User: The target is NrdH-redoxin from Actinomycetes.

Target sequence: MAPREHRVTLVTRVGCHLCADAELLLRRLSSELGFGYEELDVDAEQDRRAEYSDRVPVILIDGKEHGYWRVEEARLRRALNR

Starting minibinder: NPNLSVEEIEKRMSKVVNELQDKIEEAAEAAKGGAAARAVTRARRRLKRLKRRFVKMRRRLRQQ

Co-folded model of the target and the binder:
Amino acid sequence: MAPREHRVTLVTRVGCHLCADAELLLRRLSSELGFGYEELDVDAEQDRRAEYSDRVPVILIDGKEHGYWRVEEARLRRALNR
Amino acid sequence: NPNLSVEEIEKRMSKVVNELQDKIEEAAEAAKGGAAARAVTRARRRLKRLKRRFVKMRRRLRQQ
Repeated sequence: MAPREHRVTLVTRVGCHLCADAELLLRRLSSELGFGYEELDVDAEQDRRAEYSDRVPVILIDGKEHGYWRVEEARLRRALNR
Repeated sequence: NPNLSVEEIEKRMSKVVNELQDKIEEAAEAAKGGAAARAVTRARRRLKRLKRRFVKMRRRLRQQ
């Protein structure tokens, strides 16, 4: 699939430094590659808090966990070209 | 490097998880059922446990 056909979700928390770093990188890559980008506040959704609360930021591609804490750019690019 | 920062330790932990996750997904794509599928299931469980250990370790490192 082409990158623009994917949707990337950042599971994030207010005040999280690593989350802010991941956001900056993902927004830049979304602008470059055209994939959809959205954020999900882990603390605003009860079911998400149970699943993700200790691991934010978590990066999902099309709802499936891709990675957490830090974005590895080359790895993300490879995943978006599958 | 024996004097790694917390940041560098976190990078190394996430890289290990990412590499294992990628290898597991490759094995899952190749699995034809039977023993191979069971091995993939066991590997996913081990990776989940490793992720939990790394979360606990990160929490301890950041409390200091």

Reply: All structures and binding outcomes here are in silico predictions from a model of the interface, not measurements.

User: Round 1 makes the mutation E19R in the binder's first helix. What happens?

Reply: E19 has no consistent contact with the target. With arginine there, the design is expected to be a stronger binder. R19 forms a salt bridge with target E72, which probably outweighs the repulsion from target R75 and R78 nearby. This variant becomes the parent, the design on which further mutations are made.

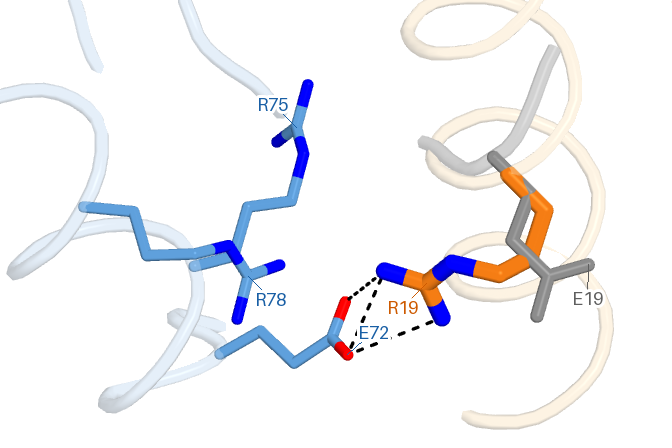
E19R with target E72, R75 and R78, showing the old side chain in gray, the new one in orange and target residues in blue. Throughout, dashed lines are the polar contacts of just the one model drawn; the description keeps to bonds found in a majority of the models.

User: Round 2 tries K11E, also in the first helix. What does reversing this charge do?

Reply: K11 rests against target R70. The modelled interface is essentially unchanged by the mutation. E11 lies against the same arginine without forming a salt bridge, which may be why the opposite charge brings no benefit. The parent keeps K11.

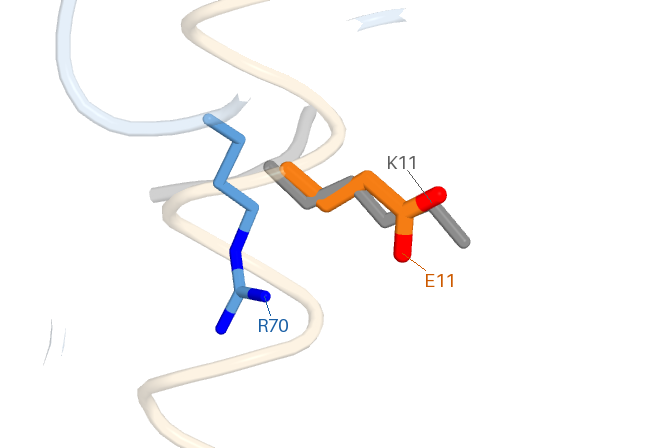
K11E beside target R70.

User: What about K23R, further along that helix, in round 3?

Reply: K23 has no lasting partner on the target. The variant performs about as well as the parent in silico and is not kept. R23 finds no partner either. Binder R44 and K51 now sit near the like charges of target K64 and R55, respectively, at no apparent cost.

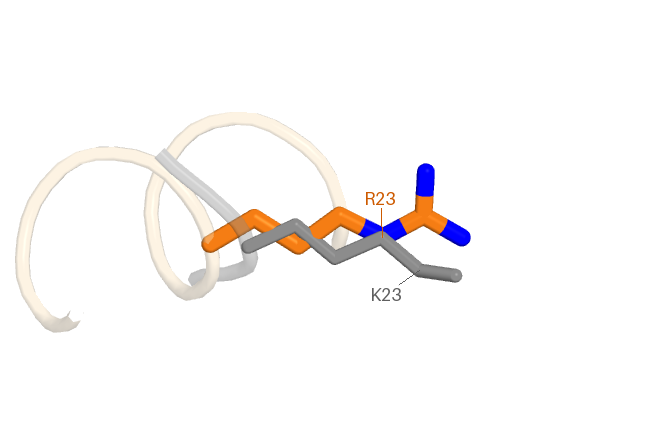
K23R, with no target residue close enough to be drawn.

User: Round 4 makes the same exchange at another position, K15R. How does it fare?

Reply: In the parent, K15 on the first helix only grazes target E72. The predicted effect is neutral, so K15 stays. R15 is just as marginal a contact for that glutamate, and binder K51 again comes near target R55.

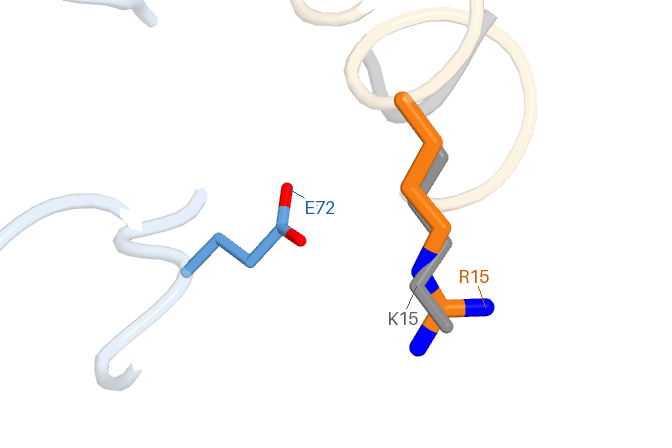
K15R near target E72.

User: Round 5 is M13G. What follows from removing that side chain?

Reply: M13, in the first helix, lies against target W69. The mutation is predicted to stabilize the complex greatly, and it joins E19R in the parent. G13 itself only brushes target Y68, but binder E10 now contacts target L18, and binder F54 settles against target W69. The methionine may have been acting as a spacer, whose removal lets the surrounding residues fit around the tryptophan.

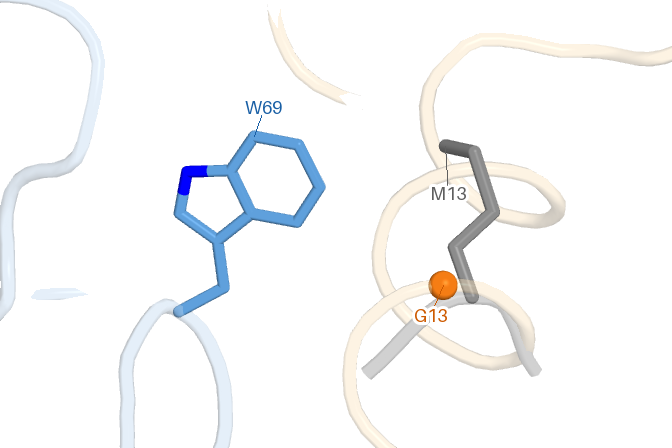
M13G beside target W69.

User: One helical turn along, round 6 brings V17S. What is the result?

Reply: V17 makes a nonpolar contact with target Y68. The modelled interface improves with serine. S17 still sits against the tyrosine and adds a hydrogen bond to it, so a small polar side chain seems to suit this spot. The parent now carries E19R/M13G/V17S.

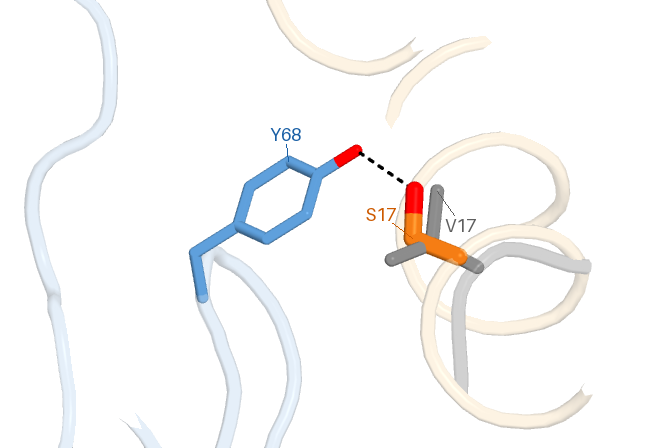
V17S beside target Y68.

User: Round 7 moves to the binder's second helix with R58F. How does that compare?

Reply: R58 hydrogen-bonds to the backbone of target D54 and leans on target W69. The variant is expected to be a much weaker binder and is dropped. F58 still meets the tryptophan but cannot make the hydrogen bond. Elsewhere, binder E10 gains a salt bridge with target R70, and binder R19 moves away from target R78. A rigid, uncharged ring is probably a poor substitute for a flexible, positive side chain between an aspartate and a tryptophan.

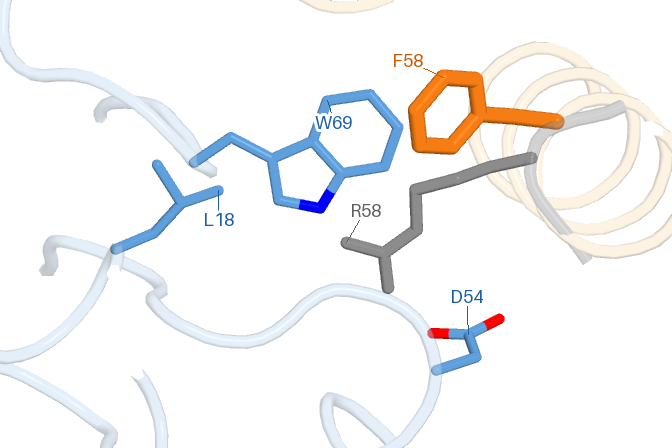
R58F with target L18, D54 and W69.

User: Round 8 revisits binder position 11 with K11D. What does aspartate do?

Reply: In the current parent, K11 makes only glancing contact with target R70. The mutation is predicted to leave the stability of the complex about the same, and it is not carried forward. D11 does rest on that arginine and form a salt bridge, but solvent-exposed ion pairs often add little, which may apply here.

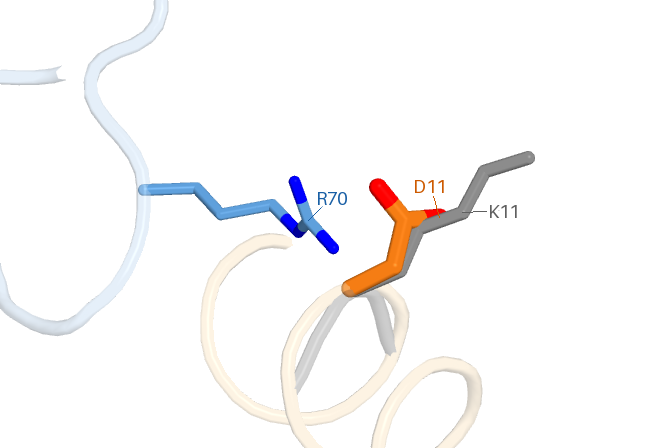
K11D beside target R70.

User: And E7K, near the start of the first helix, in round 9?

Reply: E7 forms a salt bridge with target R70. Reversing its charge has no appreciable predicted effect. K7 loses the bridge and hardly reaches the arginine, suggesting that this pairing is dispensable. The parent is unchanged.

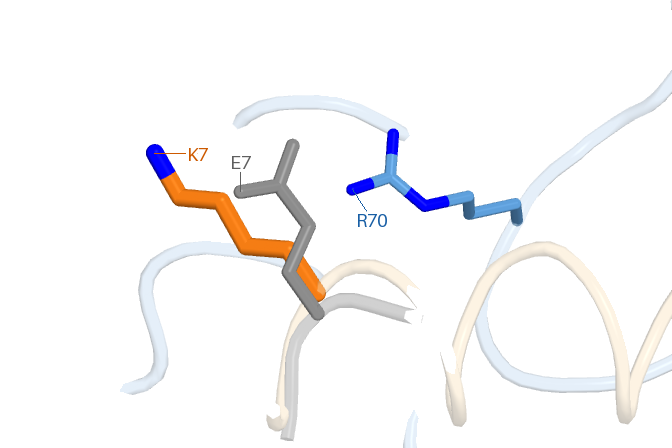
E7K near target R70.

User: Round 10 puts Q21H in the middle of that helix. What comes of it?

Reply: Q21 hydrogen-bonds to the backbone of target E65. The variant comes out level with the parent in silico, so Q21 remains. H21 only skims target E65 and R75, while binder R19 is no longer close to target R78. Either the hydrogen bond is worth little or reduced repulsion may offset its loss.

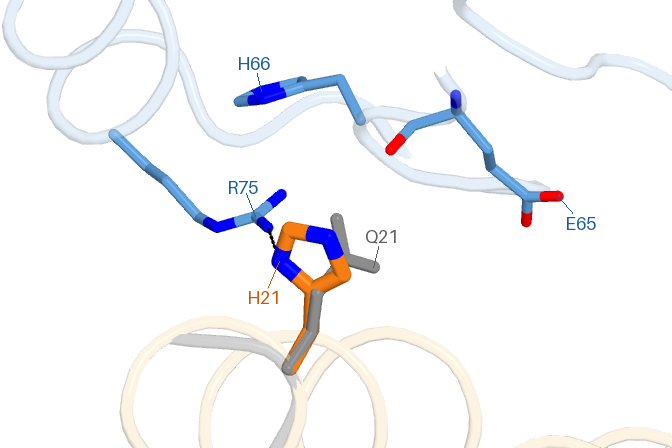
Q21H with target E65, H66 and R75.

User: In round 11, V55I adds one carbon to a side chain on the second helix. Does it matter?

Reply: Binder V55 nestles against target D54, R55 and W69. The modelled interface is no better or worse with isoleucine, and valine is retained. I55 touches the same three residues, so there appears to be room for either. Binder R19 and K51 draw away from target R78 and R55, respectively, without evident benefit.

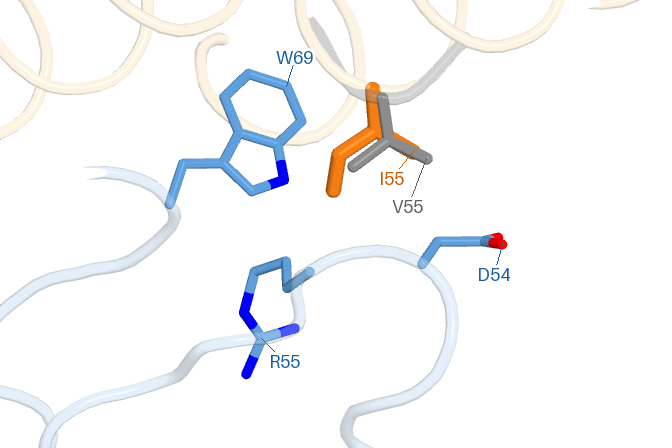
V55I with target D54, R55 and W69.

User: Round 12 tries E10F in the first helix. How does an aromatic ring do there?

Reply: E10 lies against target L18 and W69. This variant underperforms in silico and is set aside. F10 keeps both contacts, but binder V55 loses touch with target W69. The bulky ring may disturb the way the two helices fit around the tryptophan.

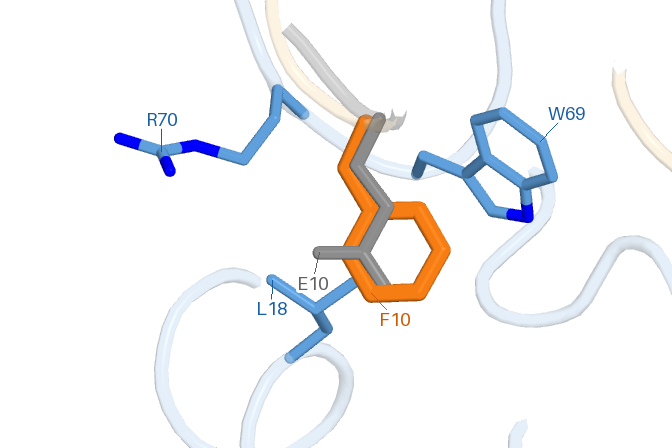
E10F with target L18, W69 and R70.

User: What is predicted for D22Y in round 13?

Reply: D22, in the first helix, sits against target R75 and forms a salt bridge with it. The mutation is predicted to destabilize the complex severely, so D22 stays. The variant cannot be placed reliably on the target, leaving its contacts unknown. Losing the charge pair and crowding the site with a large ring are both plausible causes.

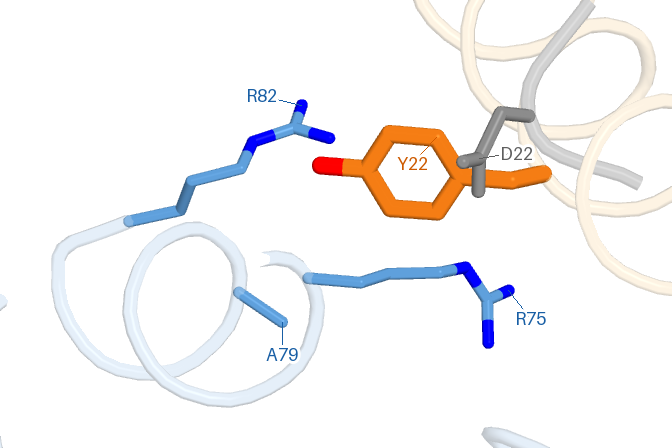
D22Y laid onto the parent's pose, with target R75, A79 and R82.

User: Round 14 returns to binder position 10 with E10S. What does a small residue do?

Reply: The parent's E10 still contacts target L18 and W69. With serine, binding is expected to be about as strong as before, and the parent stands. S10 keeps only the tryptophan contact. Binder Q21 gains a hydrogen bond to the backbone of target H66, binder K51 moves away from target R55, and binder R58 loses its bond to the backbone of target D54. This suggests that E10F suffers from bulk more than from lost charge, and that the missing hydrogen bond may not fully explain R58F.

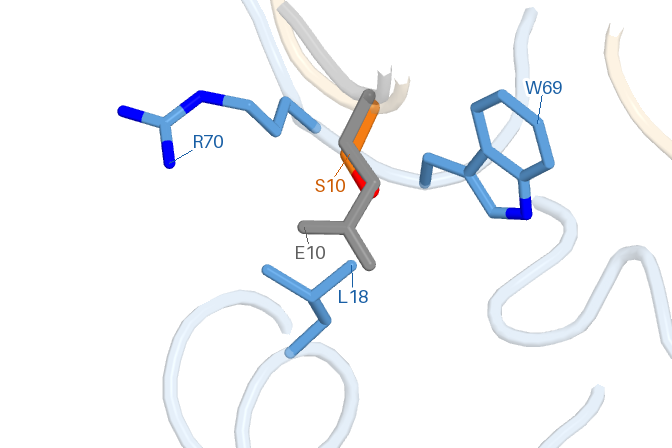
E10S with target L18, W69 and R70.

User: Round 15 is E25H, toward the end of the first helix. How does it turn out?

Reply: E25 forms a salt bridge with target K64. The predicted effect is negligible, and the mutation is not adopted. H25 hydrogen-bonds to target R82 instead, while binder E29 loses its salt bridge to that arginine and binder Q21 gains a bond to the backbone of target H66. The gains and losses may simply cancel.

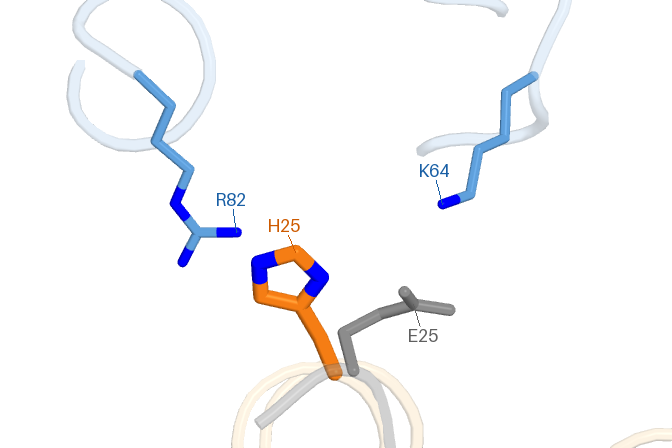
E25H with target K64 and R82.

User: Round 16 adds a hydroxyl group with F54Y. What changes?

Reply: Binder F54, on the second helix, rests against target W69. The variant roughly matches the parent in silico, so F54 is kept. Y54 preserves the contact, and binder S14 gains hydrogen bonds to the backbone of target Y68 and R70. Either ring seems to serve, though the contacts do not explain why the extra bonds bring no gain.

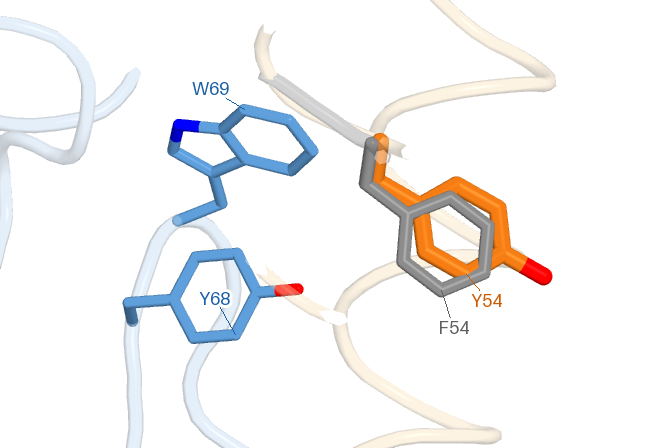
F54Y beside target W69.

User: How about I9Y in round 17?

Reply: I9 meets target W69 from the first helix. The modelled interface deteriorates with tyrosine, and the parent keeps I9. Y9 scarcely contacts the tryptophan, probably because its long, flat ring fits less well than the compact isoleucine. Binder R19 and K51 end up farther from target R78 and R55, respectively, but that does not compensate.

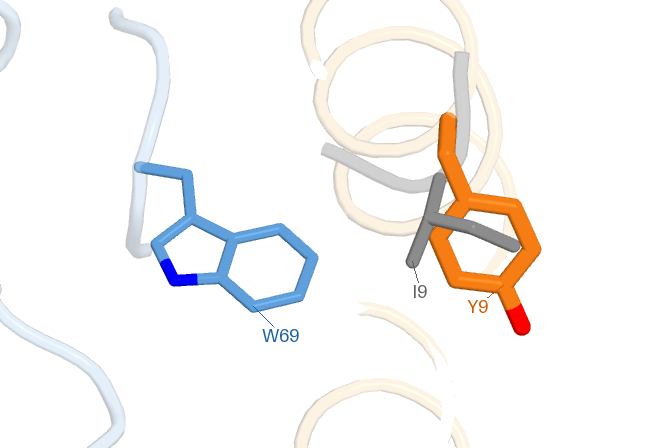
I9Y beside target W69.

User: Round 18 exchanges one positive residue for another, R59K. What is the effect?

Reply: R59, in the second helix, makes a salt bridge with target D54. The complex is predicted to be about equally stable with lysine, so the parent stays as it is. K59 only just reaches the aspartate, which suggests that the bridge contributes little.

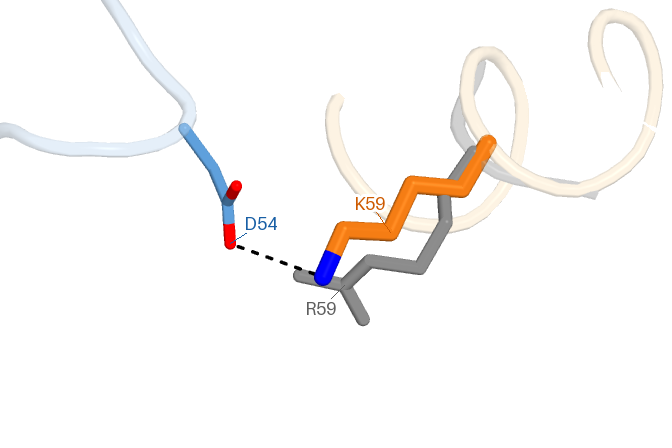
R59K near target D54.

User: Round 19 tries N18H in the first helix. How does it compare with the parent?

Reply: Binder N18 hydrogen-bonds to target E72 and R75 and lies against the latter. The modelled interface holds steady, and the mutation is not kept. H18 contacts target G67, Y68 and R75 and hydrogen-bonds to target E72 and the Y68 backbone. Binder S14 also meets target W69, and binder Q21 bonds to the backbone of target H66. These additions may only balance the lost hydrogen bond to target R75.

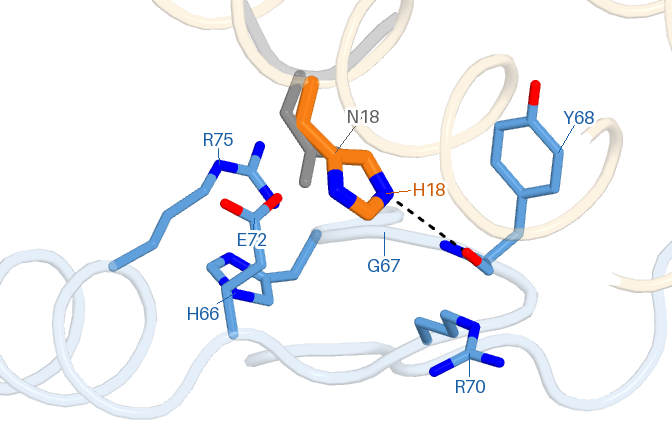
N18H with target H66, G67, Y68, R70, E72 and R75.

User: Which design is best overall, and what does this target want from a binder?

Reply: The best design carries E19R/M13G/V17S. It is expected to be a much stronger binder than the starting design, and its interface is predicted with confidence.

Final sequence: NPNLSVEEIEKRGSKVSNRLQDKIEEAAEAAKGGAAARAVTRARRRLKRLKRRFVKMRRRLRQQ

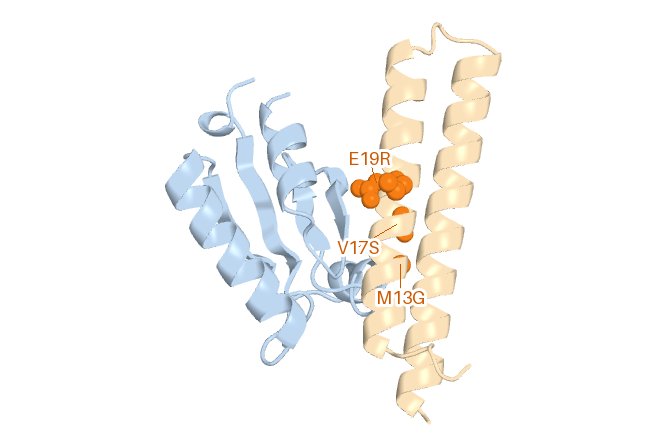
The final complex, with the target in pale blue, the binder in pale orange and the side chains that differ from the start as orange spheres.

The predictions favor a close fit around target Y68 and W69. On the binder, that means small residues facing this aromatic pair: glycine at 13, the largest single gain, and a hydrogen-bonding serine at 17. Binder I9, E10, F54, V55 and R58 surround the tryptophan. Position 54 accepts phenylalanine or tyrosine, 55 valine or isoleucine, and 10 glutamate or serine. The aromatic replacements tried at 9, 10 and especially 58 are best avoided, with isoleucine preferred at 9 and arginine at 58.

At target E72 and R75, the predictions favor complementary charges: arginine at binder position 19 and aspartate at 22, where tyrosine is strongly disfavored. Asparagine or histidine at binder position 18 supplies hydrogen bonds alongside them. The salt bridges made from binder positions 7, 11, 25 and 59 appear to matter much less, since each can be gained, lost or traded with little change in predicted binding.